Design review of an antibody Fv against a Tityus metuendus sodium channel toxin

The target is a sodium channel toxin from the scorpion Tityus metuendus. Its modelled site spans tyrosine-rich strands and neighbouring loops bearing both hydrophobic and charged side chains.

Target sequence: KKNDYPVDTAKRNCMLDCNVWDDEGYCDNFCKGRKAESGYCYKLKAACYCYGLPDDSPTKTSGRCNPNV

Starting Fv: VH: QVQLVESGGGVVRPGRSLRLSCAASGFNSDDYGMNWVRQAPGKGLEWVAYIIIFDNRKYYRDSVKGRFTISRDDSKNTLYLQMNSLRTEDTAVYYCARFVELISRNGLPPAIMDVWGLGTTVTVSS VL: DIVMTQSPLSLSVTPGEPASISCRSSQSLEYPGGLIFLDWYLQKPGHSPQLLIYLASNRASGVPDRFSGSGSGTEYTLKISRVEAEDVGVYYCMQNYGFLNTFGQGTKLEIK

The predicted pose of the binder on its target:
């Protein structure tokens, strides 16, 4: 299992946007849908961070989106 | 060495404006979330505003929303706080502070304010 | 806004004796998965604040092990096992859970 920023594989593998102004449950629900244990909105990047993802889940550690490679 | 130095404080009458600067050295400020925190004389700490990494989203406490603007100039490695329509309750020492992710062996990257400047004093009085 | 309430607001301690500071939040600071978004800062006289404890119980780098944090839900405690002269200052709890960060009122620690 791993902790990291899940990516949207349909959109250049970007981190999943979130807004800490809204309900705090959004990222948690998303992360659980990706088989993680939990998740939250990381306010410094406005991006969801998942806790306990499967090791093969598509994630990023740095940078918001993959370059177009 | 990582350092933050605030400037631009002074004594002004209510209704006037001031612009505070926070010069960063030893790191690129656009790689971090940046905050303004203030402390009125004899009082506790009060968060004012922050700006997130690279996409310029900005957040303010309600009492300053519409009057204060946080910004940064990446070419000068400097954070700003434009303070308009100043009120006597804005009198405080203003600190800038860097948010940083700590690397945690337990897998959670906490965001903490690890580096603070020495502050600049703003006095708003009749 | 999440309101943070500290007690006591002032504390006078004989050197070598323990000290305990409480912090109560107006709502739980626990996120699912055991994350607790509560930090402690110390502002020494004439200095800017410095981080002591993050995520309720983790000591920041360089912080002596006589400092410890604990708590869950809405109640949190900072303990100093043996107070030293250098520990004088104002201690703040801060929530980093919601959109707006908020500090407690501060607890001034003095030496008797």

All structures and binding outcomes here are computed, not measured. Binder residues are marked HC (heavy chain) or LC (light chain) and numbered sequentially along each chain; unmarked residues belong to the toxin. Each mutant is built on and compared with the incumbent, the best design so far. The first incumbent is the starting Fv, which has no reliable placement on the toxin.

1. LC p.Gly33Pro/p.Asn96Asp/p.Phe99Met/p.Asn101Ala, in CDR-L1 and CDR-L3, is predicted to bind worse. Neither design docks convincingly, so contacts cannot explain the loss.

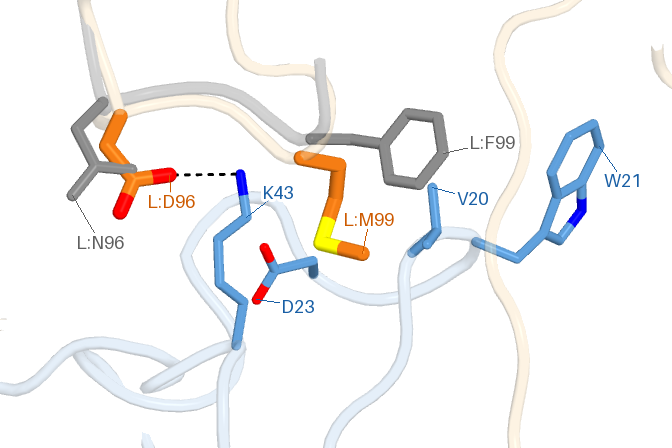
LC p.Phe99Met/p.Asn96Asp, with old side chains in gray, new ones in orange, and toxin Val20, Trp21, Asp23 and Lys43 in blue. Dashes in these pictures mark polar contacts in a single prediction; the text goes by what most predictions agree on, which may be fewer bonds.

2. HC p.Phe99Ser/p.Asn106Arg in CDR-H3, with LC p.Tyr31Asn/p.Pro32Ser in CDR-L1, is disfavored by the calculation. Aromatic rings give way to small polar groups, but the pose stays uncertain and no single mutation can be blamed.

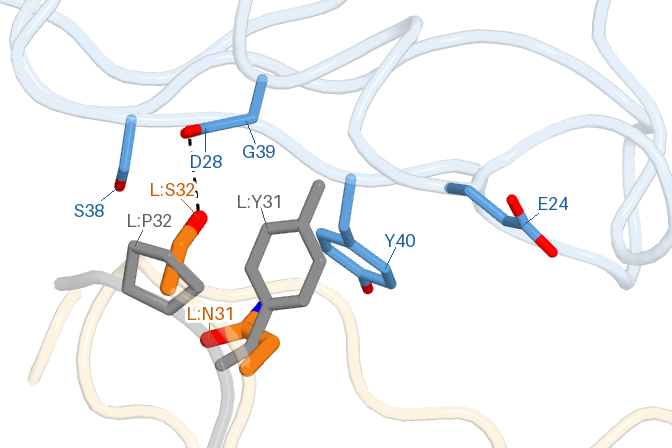
LC p.Tyr31Asn/p.Pro32Ser with toxin Glu24, Asp28, Ser38, Gly39 and Tyr40.

3. For HC p.Phe54Glu/p.Phe99Gly/p.Asn106Leu with LC p.Gly98Arg, the predicted effect is negative. CDR-H2 and CDR-L3 gain charges and CDR-H3 loses a ring, without a defined interface emerging.

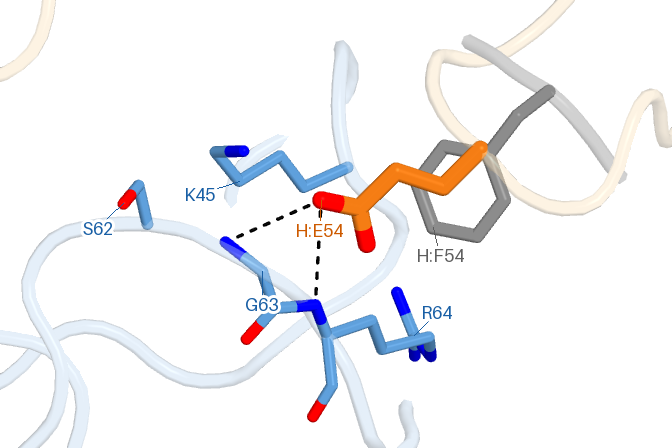
HC p.Phe54Glu with toxin Lys45, Ser62, Gly63 and Arg64.

4. HC p.Gly107Val leaves predicted binding about the same. A branched side chain in place of this flexible CDR-H3 glycine does not settle the pose, and it is not kept.

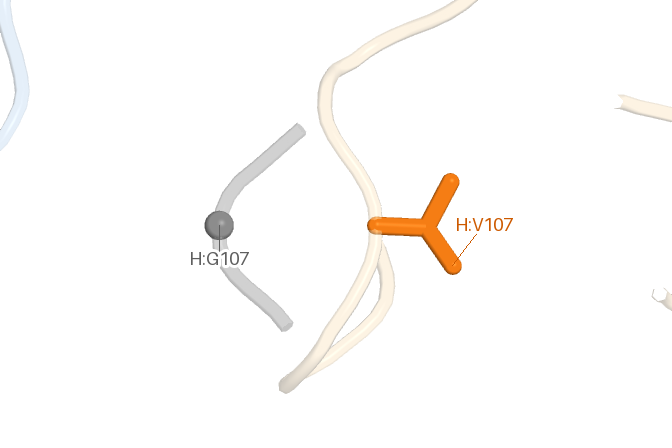
HC p.Gly107Val, with the old binder overlaid on the new pose and no toxin residue near enough to draw.

5. With HC p.Ile52Phe, the modelled interaction gets weaker. The ring adds bulk to CDR-H2, but there is no dependable structure to show whether crowding is the cause.

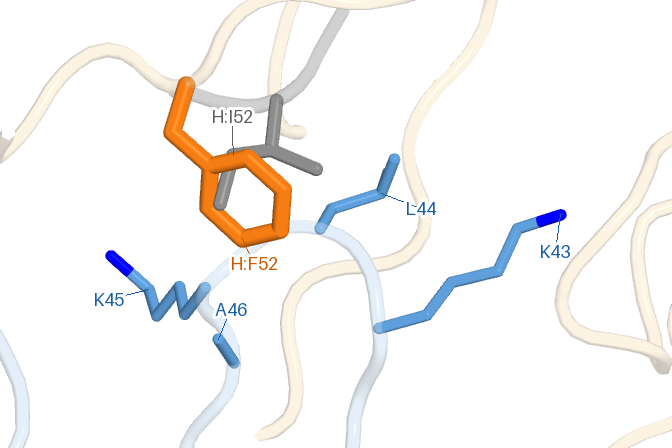
HC p.Ile52Phe with toxin Lys43, Leu44, Lys45 and Ala46.

6. LC p.Phe99Met alone is neutral in the calculation. Exchanging a CDR-L3 ring for a flexible hydrophobic chain leaves the docking unresolved, and the starting Fv remains the incumbent.

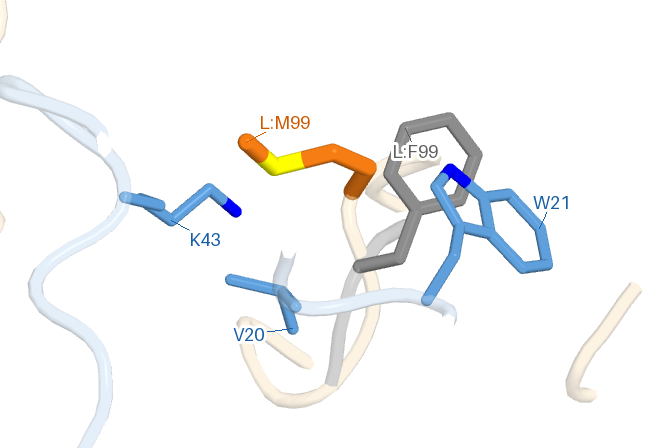
LC p.Phe99Met with toxin Val20, Trp21 and Lys43.

7. HC p.Pro110Ile, in CDR-H3, is predicted to bind far better and becomes the incumbent. The Fv now takes a well-defined position, although HC Ile110 itself only grazes toxin Tyr42. So slight a contact hardly explains the gain. More plausibly, removing proline's backbone constraint and restoring an amide hydrogen lets the loop fit the toxin.

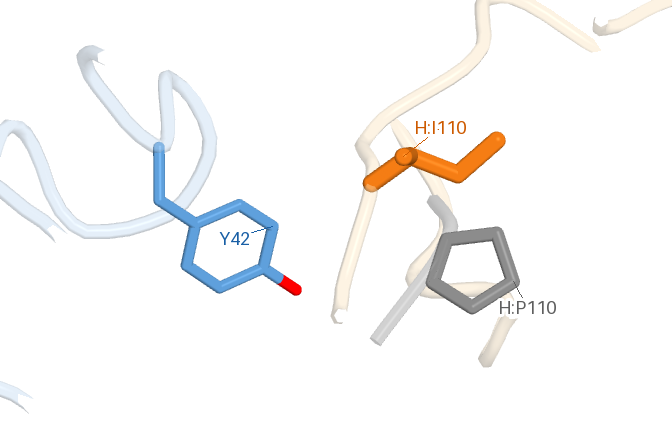
HC p.Pro110Ile with toxin Tyr42.

8. HC p.Ile110Val with LC p.Phe99Met makes little predicted difference and is not kept. HC Val110 brushes Tyr40 and Tyr42, while LC Met99 rests against Lys43 instead of the phenylalanine's partners, Asn19, Val20 and Cys41. Other contacts shift too: HC Arg57 gains a hydrogen bond to the Ala46 backbone, and LC Leu100 leaves Trp21. The gains and losses may roughly cancel.

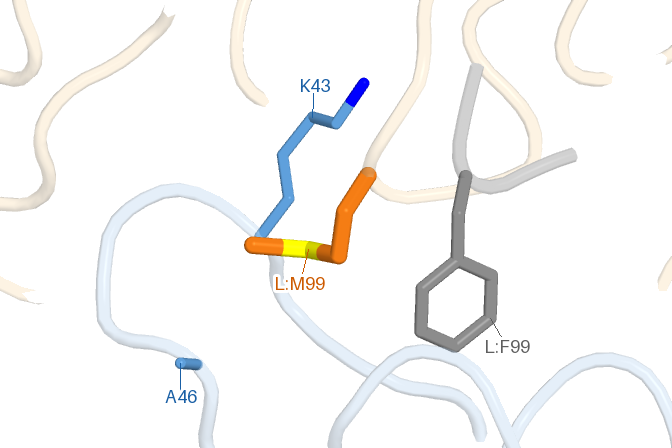
LC p.Phe99Met with toxin Lys43 and Ala46, the old binder overlaid on the new pose.

9. HC p.Pro109Leu with LC p.Pro32Trp is strongly disfavored by the calculation, and the defined pose is lost. In the incumbent, HC Pro109 in CDR-H3 lies against Tyr42 and Tyr49 and hydrogen-bonds through its backbone to Tyr40, while LC Pro32 in CDR-L1 meets Ser38. Compact proline rings may fit where larger side chains cannot, though either mutation could be responsible.

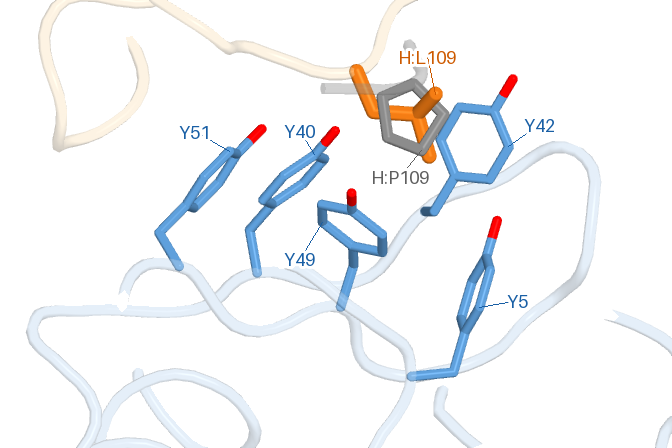
HC p.Pro109Leu with toxin Tyr5, Tyr40, Tyr42, Tyr49 and Tyr51.

10. HC p.Arg57Trp/p.Glu101Leu has a large negative predicted effect, leaving no trustworthy pose. The incumbent's HC Arg57, in CDR-H2, forms a salt bridge with Asp17 and lies against Arg64 despite their like charges. HC Glu101, in CDR-H3, contacts and hydrogen-bonds to Tyr42. Losing these polar pairings probably matters, but their contributions are not separated.

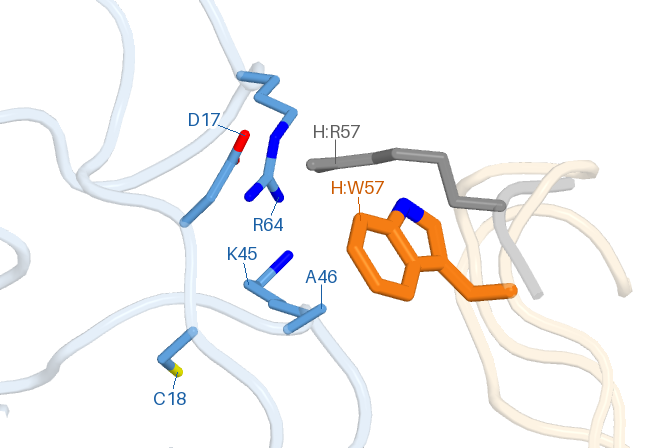
HC p.Arg57Trp with toxin Asp17, Cys18, Lys45, Ala46 and Arg64.

11. With LC p.Phe99Met/p.Leu100Pro, the modelled interaction gets stronger, and both CDR-L3 mutations are carried forward. LC Met99 keeps the contact with Val20 and trades Asn19 and Cys41 for Trp21, which LC Pro100 touches as the leucine did. HC Ala111 gains contact with Lys43, while LC Gly98 loses its backbone hydrogen bond to it. The methionine was neutral earlier, hinting that proline helps shape the loop around Trp21, but the proline is not tested alone.

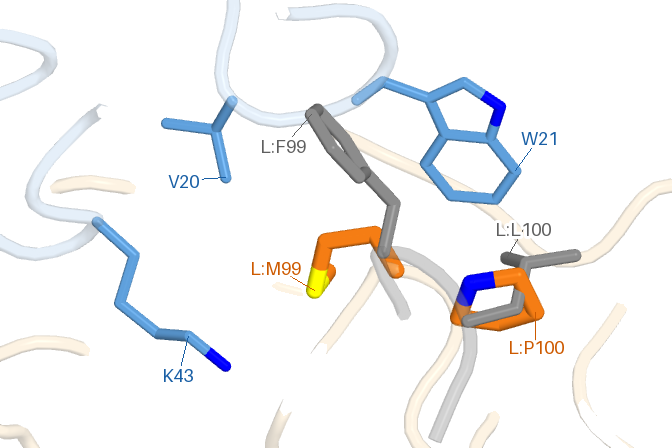
LC p.Phe99Met/p.Leu100Pro with toxin Val20, Trp21 and Lys43, the old binder overlaid on the new pose.

12. HC p.Asn106Arg is predicted to bind about as well as the incumbent, which stays. This CDR-H3 position exchanges a backbone hydrogen bond to Asn3 for packing and a hydrogen bond with Tyr51, and LC Tyr31 gains a hydrogen bond to Asp23. The new partners bring no evident net benefit.

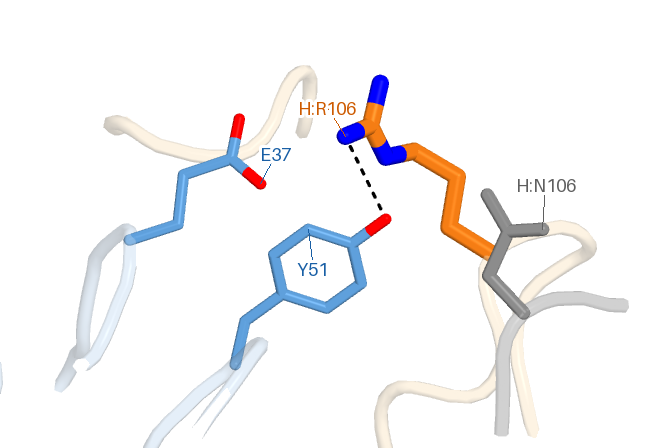
HC p.Asn106Arg with toxin Glu37 and Tyr51.

13. The predicted effect of LC p.Asn96Gln is negative. LC Asn96, in CDR-L3, hydrogen-bonds to Lys43, whereas glutamine makes only glancing contact. The extra methylene probably misplaces the amide, and a new salt bridge between HC Glu101 and Lys45 does not make up the loss.

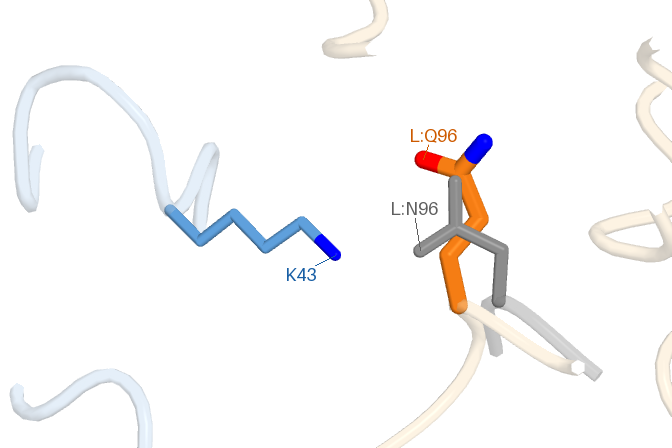
LC p.Asn96Gln with toxin Lys43.

14. HC p.Ala111Gly with LC p.Gly33Pro is predicted to bind far worse, and the docking becomes uncertain. In the incumbent, HC Ala111 nestles against Lys43 and Leu44, while LC Gly33 skims Tyr51. Removing the methyl group could cost packing and loosen CDR-H3, but the CDR-L1 change prevents a firm attribution.

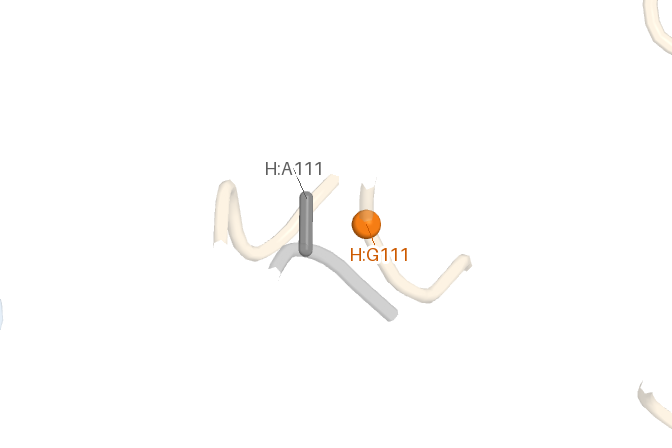
HC p.Ala111Gly, with the old binder overlaid on the new pose and no toxin residue within drawing range.

15. LC p.Leu100Pro is already in the incumbent, so the mutation here is LC p.Pro100Trp, which probably weakens the modelled interaction. Tryptophan still contacts Trp21 and adds a hydrogen bond to its backbone. However, HC Phe99 and HC Ala111 lose Lys43, and HC Phe54 loses Arg64. The bulky ring may gain local contact at the expense of the wider fit.

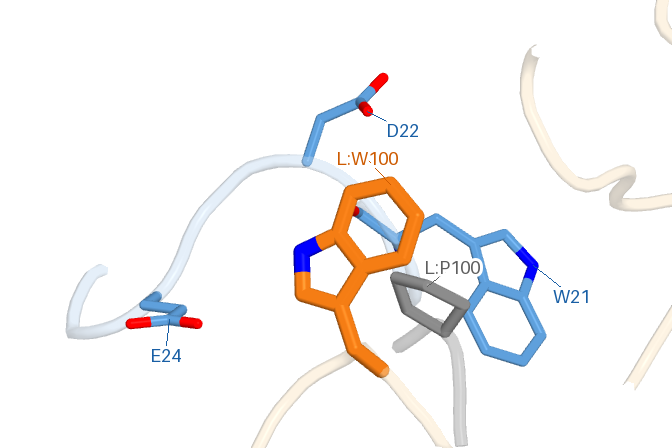
LC p.Pro100Trp with toxin Trp21, Asp22 and Glu24, the old binder overlaid on the new pose.

16. The calculation disfavors HC p.Tyr50Ser. The CDR-H2 tyrosine hydrogen-bonds to the Lys43 backbone, whereas serine, presumably too short, makes no stable contact. HC Phe99 and HC Ala111 also part from Lys43, and new contacts with Leu44 and Lys45 do not compensate.

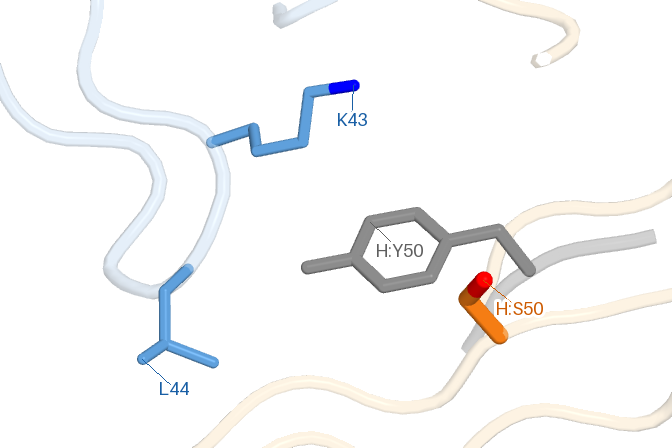
HC p.Tyr50Ser with toxin Lys43 and Leu44.

17. For HC p.Phe54Asp with LC p.Tyr31Asn/p.Gly33Pro/p.Asn96Asp, the predicted effect is positive, and all are kept. LC Asp96 turns the hydrogen bond with Lys43 into a salt bridge, adding charge without length. LC Pro33 lies across Ser38, Gly39, Tyr40 and Tyr51, where glycine offered little. LC Asn31 still contacts Tyr40 but gives up the tyrosine's hydrogen bonds to the Gly39 and Tyr40 backbone, and HC Asp54 scarcely reaches Arg64, which the phenylalanine lay against. Elsewhere, the HC Ile110 backbone gains a hydrogen bond to Tyr42, and LC Pro32 moves from Ser38 to Asp28. The salt bridge and proline packing are plausible contributors, but neither is isolated, and both mutations appeared in disfavored mutants, so context seems to matter.

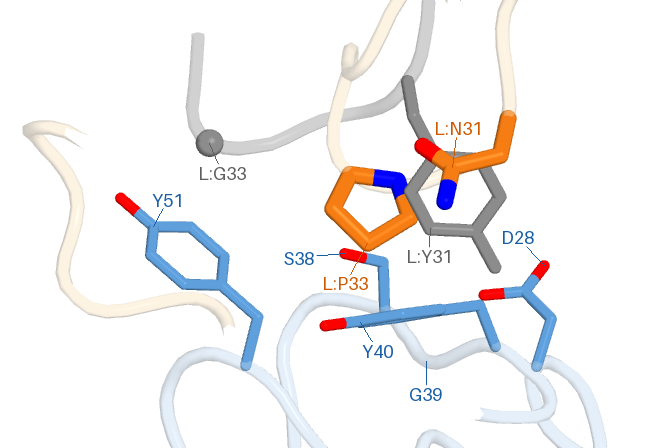
LC p.Tyr31Asn/p.Gly33Pro with toxin Asp28, Ser38, Gly39, Tyr40 and Tyr51.

Mutant 17 is the best design overall, with a confidently modelled interface and far better predicted binding than the start. It carries HC p.Phe54Asp/p.Pro110Ile and LC p.Tyr31Asn/p.Gly33Pro/p.Asn96Asp/p.Phe99Met/p.Leu100Pro.

Final Fv: VH: QVQLVESGGGVVRPGRSLRLSCAASGFNSDDYGMNWVRQAPGKGLEWVAYIIIDDNRKYYRDSVKGRFTISRDDSKNTLYLQMNSLRTEDTAVYYCARFVELISRNGLPIAIMDVWGLGTTVTVSS VL: DIVMTQSPLSLSVTPGEPASISCRSSQSLENPPGLIFLDWYLQKPGHSPQLLIYLASNRASGVPDRFSGSGSGTEYTLKISRVEAEDVGVYYCMQDYGMPNTFGQGTKLEIK

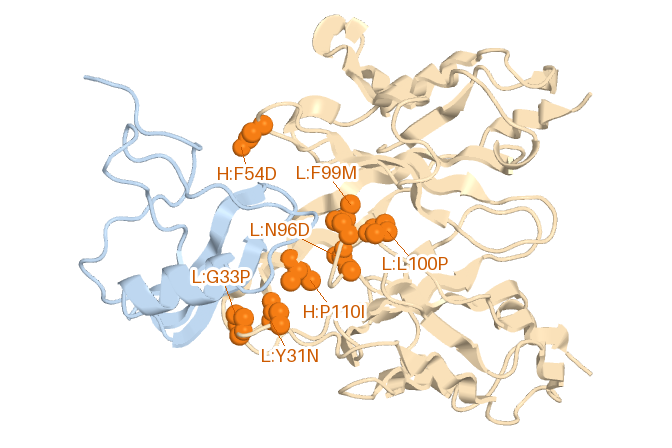
The whole final complex, with the toxin pale blue, the Fv pale orange and side chains that differ from the start as orange spheres.

The predictions favor a binder that covers the toxin's Tyr40, Tyr42, Tyr49 and Tyr51 with aliphatic side chains, here HC Leu108, HC Pro109 and LC Pro33, while HC Glu101 hydrogen-bonds to Tyr42. The clearest single gain comes from isoleucine instead of proline at HC 110, where valine also appears tolerated.

Around Lys43, they favor a short hydrogen-bond acceptor or acid at LC 96, tyrosine's reach at HC 50, and nonpolar contact from HC Phe99 and HC Ala111. Val20 and Trp21 suit hydrophobic partners such as LC Met99 and HC Tyr59, joined on Trp21 by LC Pro100 and framework HC Trp47. Asp17 pairs with the positive charge of HC Arg57.

The calculations argue against lengthening LC 96, shortening HC 50 and, less certainly, tryptophan at LC 100. The largest predicted losses come from paired changes: enlarging HC Pro109 and LC Pro32, making HC Arg57 and HC Glu101 hydrophobic, and combining glycine at HC 111 with proline at LC 33.